Designing a minibinder for an abalone calmodulin-like protein

The target is calmodulin-like isoform X1 from Haliotis cracherodii, possibly a single domain of it.

Target sequence: MNKVLSILQVDNVPAEKLNEYKEAFQLIDKNGDGVLTLLELRSVMKLLDQDPTDDELRDMMREVDEDGDGSVTFLEFVKLMEKKRGEPDEEQLMESFRMFDKDGDGRIGAAELRDVFTSLGEAVSDEDVDNIIREADADCDGHINFEEFVTLMKMI

Starting binder: SRRRRLRNEVIELLAYLFKYFFLAQRLAFYRPFLAILRYLDERRGGSPRIRRRIRRLEDEIDDIEDEMRELREKIRESLEEVRRLRAQ

Predicted starting complex, target first:
């Protein structure tokens, strides 16, 4: 995993996202051989608003496919998974919510919100975070659920 | 009322915060795509089609980064306003 990232100099993809893409790759790879074919690469290029000729596509495959077997590596599959543009749909919103929900319990709590502010370089106290959740938390359980998250995302 | 203003400010703060990290997540996927396109461009000696995609993606990334800088400032300002309203 990290060797592929260093080769392409793509350092900022979180490891948990790479694991999610690995699982999705396995679902799309109907042959179970761990790679994508020329046709699947054409589909990726089309999603990037490209329409290469067959010769151009083969040239791209040679430059990315180090062993020359006509297939696409996992990192190139990560690029395929980035095909949504414009207004986020429910799946994108759920994926974003999971970034905050580190223990996977379906809710964003005080510790997770504090980590978010800390990552921005904002010094927040426990009281600050507890008060913020209290004002946003309609059911008063001390957490922000997915429905509240979606509502907030649609405001802007 | 002060209570309503506090609630409205907290809601705005959270909206800015969550939008900021949604955009950060989007950048985390766009940058690998840009790296792959640049790799292909270097290997092929330059295709006008790939270079146009590179420029479009670079512009998209710049727009997102600009919006994230604005959101970061709004988050800071909103956090300070939340503190002010609670101190009253």

All structures and binding outcomes here are computational predictions, not assay results.

With the starting binder as the reference, is its L14M/Y16R/L17R/Y30K variant predicted to be affinity-enhancing, affinity-reducing or affinity-neutral? Strongly affinity-reducing, with no reliable bound structure. In the reference, L14 sits among target L113, I132, I144 and L152, and L17 rests against target V116 and F117. Y16 grazes target I156, and Y30 meets target E82. Putting arginine's charge on the nonpolar patch at position 17 is a plausible cause, though any of the replacements could contribute.

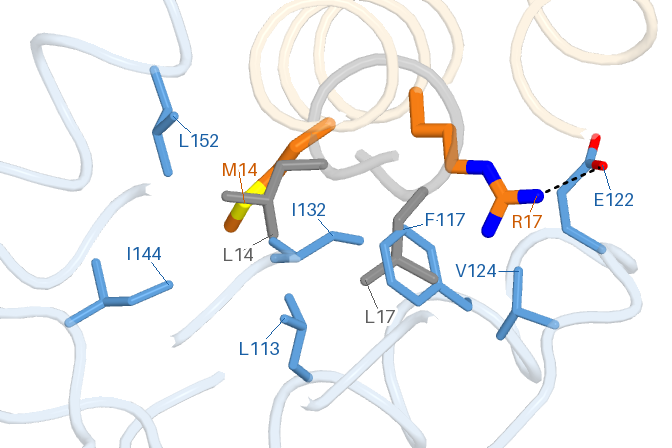
L14M and L17R near target L113, F117, I132 and L152, with old side chains gray, new ones orange and target residues blue. Dashes in these pictures mark polar contacts in a single prediction; the description keeps to bonds found in a majority of the models.

Which prediction fits F33Y/I36L: better, worse or a tie? A tie, so the reference stays. The binder shifts, with position 33 moving from target V78 and E82 to M81, and position 36 from target K79 to F77. These conservative replacements seem merely to exchange one set of contacts for another.

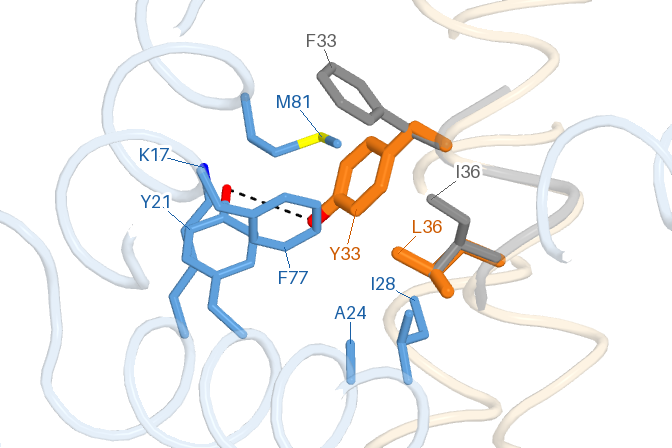
F33Y and I36L near target F77 and M81, with the old binder laid onto the new pose.

Is F29Y/P32F a predicted gain or loss for binding? Seemingly neither, and it is set aside. In a shifted pose, the previously unengaged position 29 hydrogen-bonds to target E63. F32 reaches target L41 and M45, where proline only brushed target V13. The added contacts do not explain the tie.

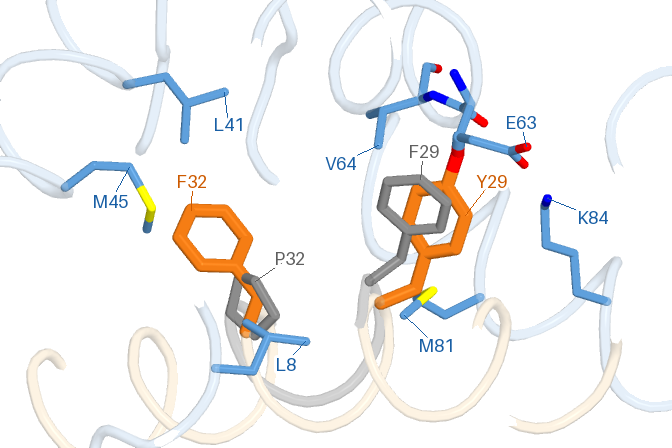
F29Y and P32F near target L41, M45 and E63, with the old binder laid onto the new pose.

How does V10T/I11L/F29L/R43Q affect predicted affinity? It enhances it, and this design becomes the reference. T10 keeps valine's contacts with target I132 and E135, while L11 adds target A136 to L152 and M155. L29 finds target L80, and position 43 stays free. The added nonpolar contact may help, but the binder also shifts, and no single replacement can take the credit.

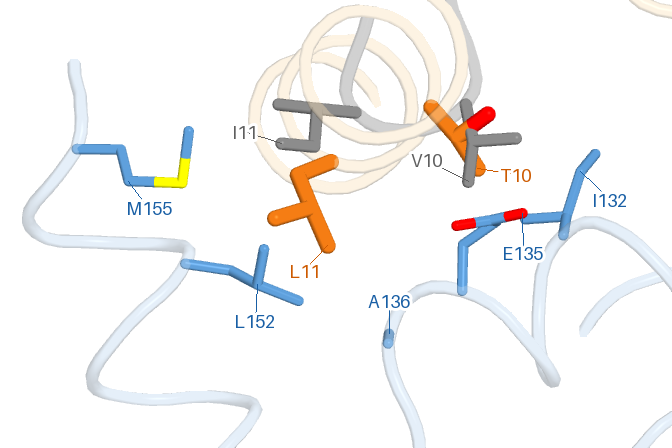
V10T and I11L near target I132, E135, A136, L152 and M155.

Does Y39S/L79M come out better, worse or tied in the prediction? Worse. Neither tyrosine nor serine at position 39 holds a lasting target contact. M79 extends beyond leucine's partner, target V124, to F117, D128 and I132, and the pose moves. The longer side chain may crowd this spot, or losing tyrosine may matter in a way the contacts miss.

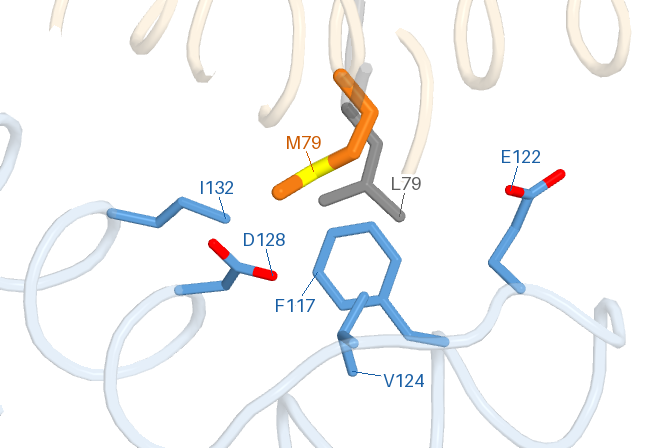
L79M near target F117, V124, D128 and I132.

Would you expect a gain or a loss in binding from A15S? A predicted gain, and serine enters the reference. Alanine touches target L152 and I156. Serine stays against I156 and hydrogen-bonds to the backbone of L152, so a small polar group probably suits this tight spot. Elsewhere, binder R72 gains a salt bridge with target E122, which may also help.

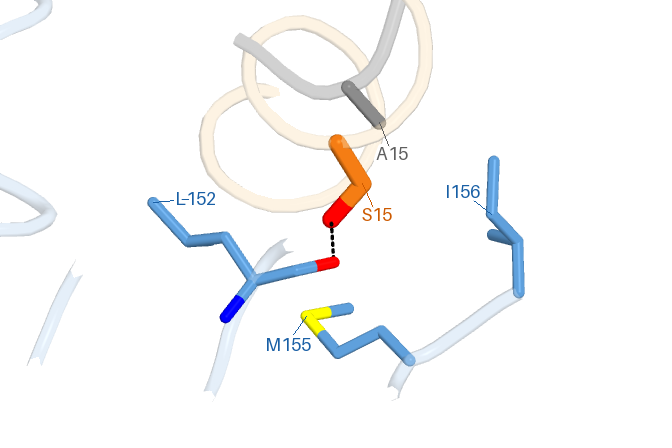
A15S near target L152, M155 and I156.

Is P32F/F33K/L37Y modelled as enhancing affinity, reducing it or leaving it alone? Enhancing it, and all three are carried forward. P32 and L37 have no stable target partners. In the shifted pose, F32 nestles among target L41, M45, M60, F77, L80 and M81, while Y37 hydrogen-bonds to target E20. Position 33 trades contact with target F77 for hydrogen bonds to the backbone of M81 and K83.

Filling a hydrophobic pocket and removing a helix-disrupting proline both look useful. Yet P32F also appears in an earlier tie, so its value may depend on the surrounding residues.

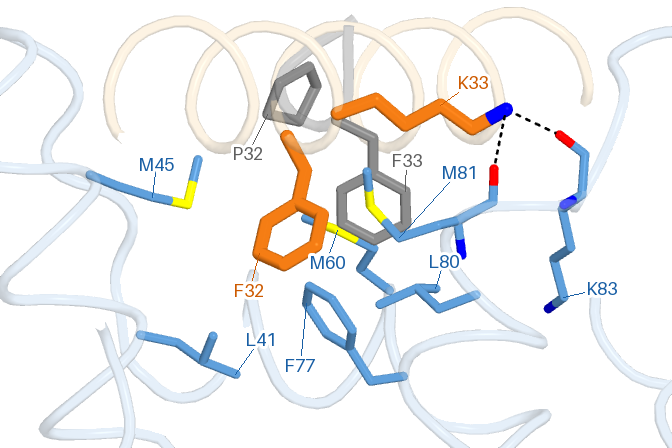
P32F and F33K near target L41, M45, M60, F77, M81 and K83.

Which tag does L6G/R49K earn in the prediction: better, worse or tie? Tie, and the reference is unchanged. Glycine gives up only a faint contact with target E135. Lysine stays beside target E16, as arginine does, and forms a salt bridge with it. Either both changes matter little or they offset each other.

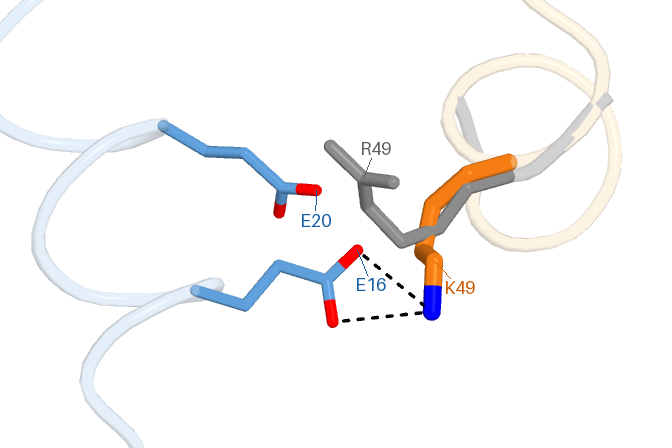
R49K near target E16 and E20.

Does F22D bring a gain or a loss in predicted binding? Seemingly a wash, so F22 stays. The ring lies against target P88 and M153. Aspartate keeps M153 and hydrogen-bonds to target S96, perhaps making up for the lost nonpolar surface. This position evidently tolerates a charge.

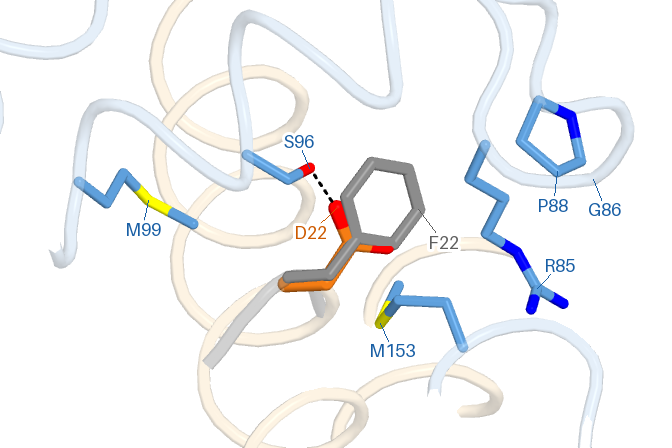
F22D near target P88, S96 and M153.

Is T10L/L17M expected to raise, lower or preserve affinity? To lower it. L10 adds target N131 to threonine's partners, I132 and E135, and M17 keeps leucine's partners, target V116 and F117. Farther away, binder R83 loses its salt bridge with target D128, and binder L79 leaves target V124, although binder R7 gains a salt bridge with target E135. The new shapes may disturb the fit of the second helix.

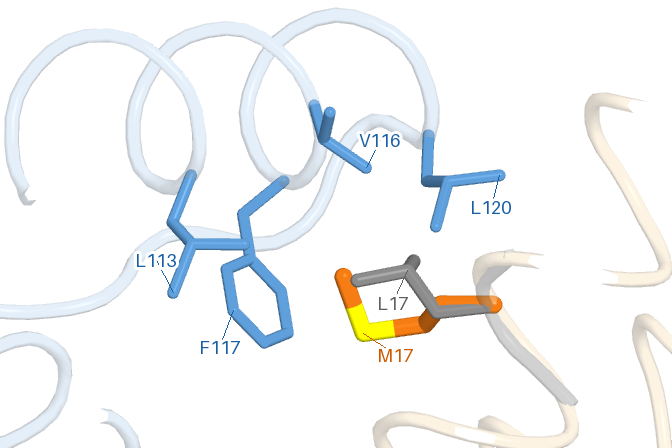
L17M near target L113, V116, F117 and L120.

Is L14E/A35S predicted to be better, worse or tied? Far worse. Glutamate keeps target I132 and L152 but loses L113 and I144, while serine keeps target M45 and loses L48. Burying a charge in leucine's hydrophobic pocket is the likeliest cost, although A35S is not tested separately.

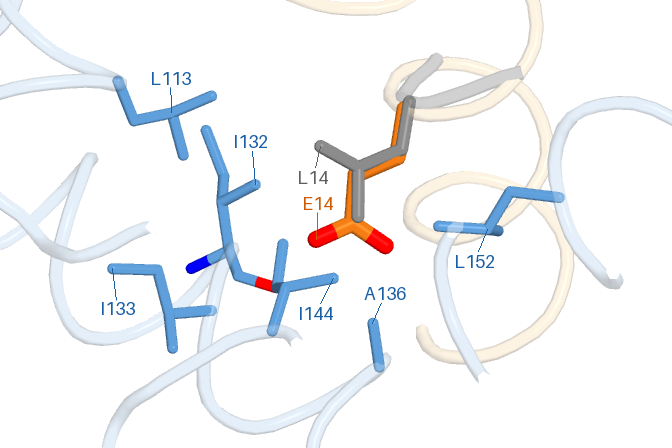
L14E near target L113, I132, I144 and L152.

Would you call A28F/K33Y a gain or a loss for binding? A predicted gain, and both join the reference. Alanine hardly reaches target M60, whereas F28 lies against target M45, P52, E56, L57 and M60. Y33 rests on target L80 and M81 and hydrogen-bonds to their backbone, where lysine bonds to that of M81 and K83. Filling the largely nonpolar space at position 28 is an appealing explanation, but the two replacements share the credit.

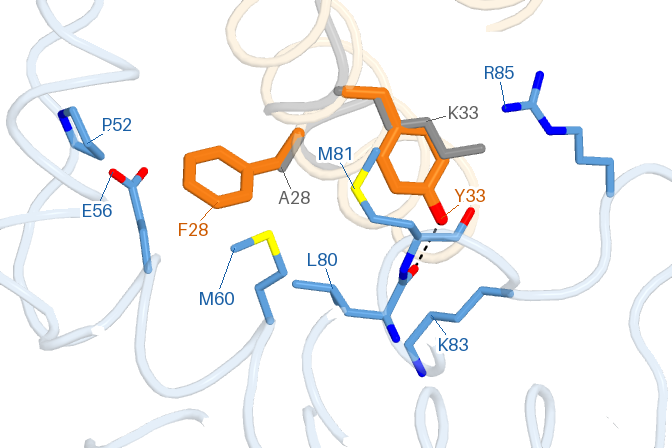
A28F and K33Y near target P52, E56, M60, L80 and M81.

What does E12N/L17Q/F32Y/R38M do to predicted affinity? It reduces it. Position 12 remains marginal near target M155, and position 38 stays on target L48. Q17 brings a polar amide to leucine's place against target V116 and F117. Y32 adds a hydroxyl to phenylalanine's pocket and loses target F77. Polar groups probably suit these greasy sites poorly, and binder R72 also loses its salt bridge with target E122.

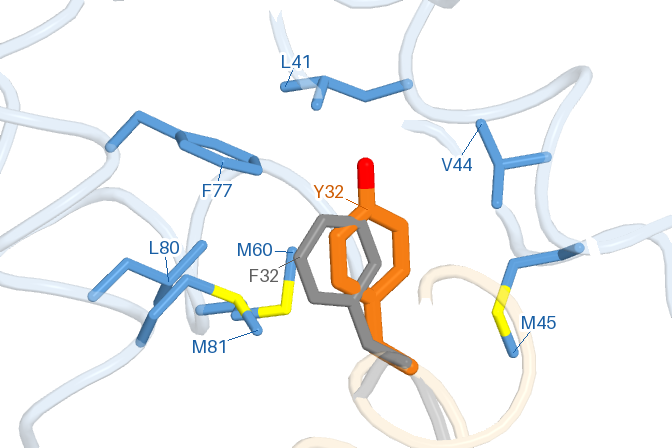
F32Y near target L41, M45, M60, F77 and L80.

Does the prediction make F22I/I36K/Y39I/L57W better, worse or a tie? Far worse. Position 36 leaves target F77 and M81 for A24. Position 39, which now engages the target in the reference, keeps target L27 and L47 but loses I28. I22 exchanges target P88 for S96, and W57 loses leucine's slight touch on target R85. Since position 22 tolerates even aspartate, the charge at 36 and the missing ring at 39 are likelier causes.

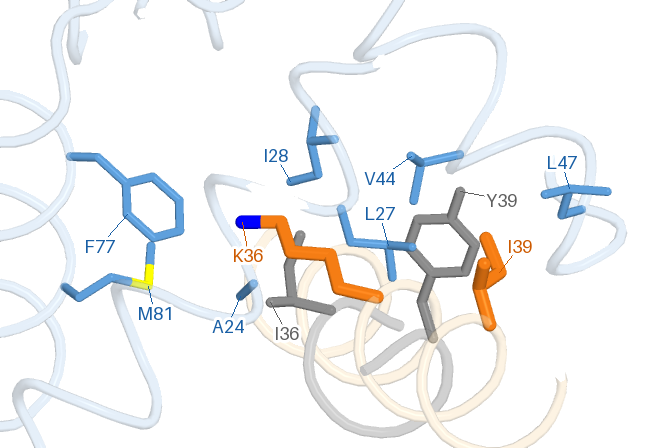
I36K and Y39I near target A24, L27, I28, L47, F77 and M81.

Is F18Y/L40Y/L57I/L79F a gain or a loss for modelled binding? Seemingly a large loss. Y18 brings a hydroxyl into the pocket lined by target F100, I108 and F149, and loses I144. Y40 adds a hydrogen bond to target E23, and I57 makes no lasting target contact. F79, like methionine earlier, spreads to target D128 and I132. Binder S15 also loses its hydrogen bond. A buried hydroxyl at 18 and excess bulk at 79 are both plausible causes.

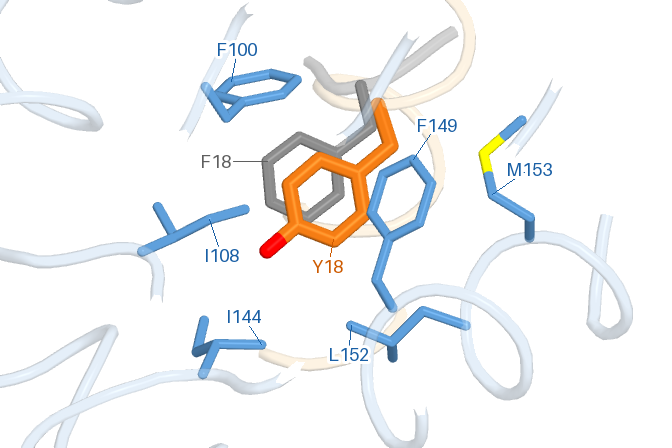
F18Y near target F100, I108, I144, F149, L152 and M153.

The best design overall is the reference produced by A28F/K33Y. Relative to the start it carries V10T/I11L/A15S/A28F/F29L/P32F/F33Y/L37Y/R43Q, and it is predicted to bind far better, with a confidently modelled interface.

Final binder: SRRRRLRNETLELLSYLFKYFFLAQRLFLYRFYLAIYRYLDEQRGGSPRIRRRIRRLEDEIDDIEDEMRELREKIRESLEEVRRLRAQ

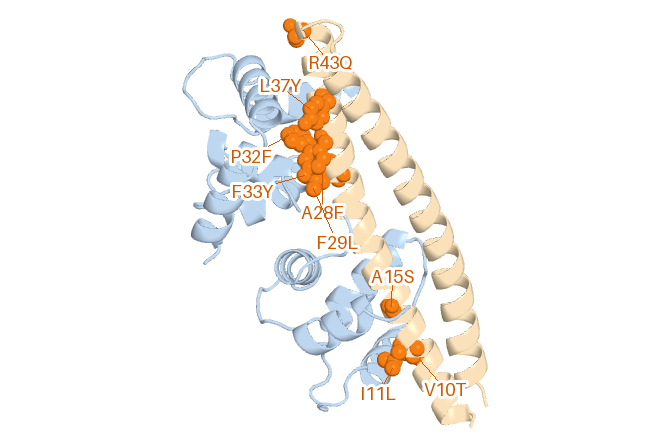
The whole final complex, with the target pale blue, the binder pale orange and side chains that differ from the start as orange spheres.

For this target, the predictions favor a long first helix that fills two hydrophobic regions. In one, binder L11, L14, L17, F18 and F21 cover the surface around target F100, V116, F117, I132 and L152, with a small hydrogen-bonding serine at 15. In the other, they favor phenylalanines at binder positions 28 and 32, near target M45 and M60, supported by L29, Y33, I36 and Y39. On the second helix, they favor keeping L79, along with R72 and R83, which pair with target E122 and D128.

The predictions weigh against charged or polar groups at binder positions 14, 17, 18, 32 and 36, methionine in place of L17, and larger side chains at 79, though each warning comes from combined replacements. Positions 6, 22 and 49 appear more forgiving. Extra contacts alone do not reliably improve predicted binding, so match each side chain to the shape and polarity of its site.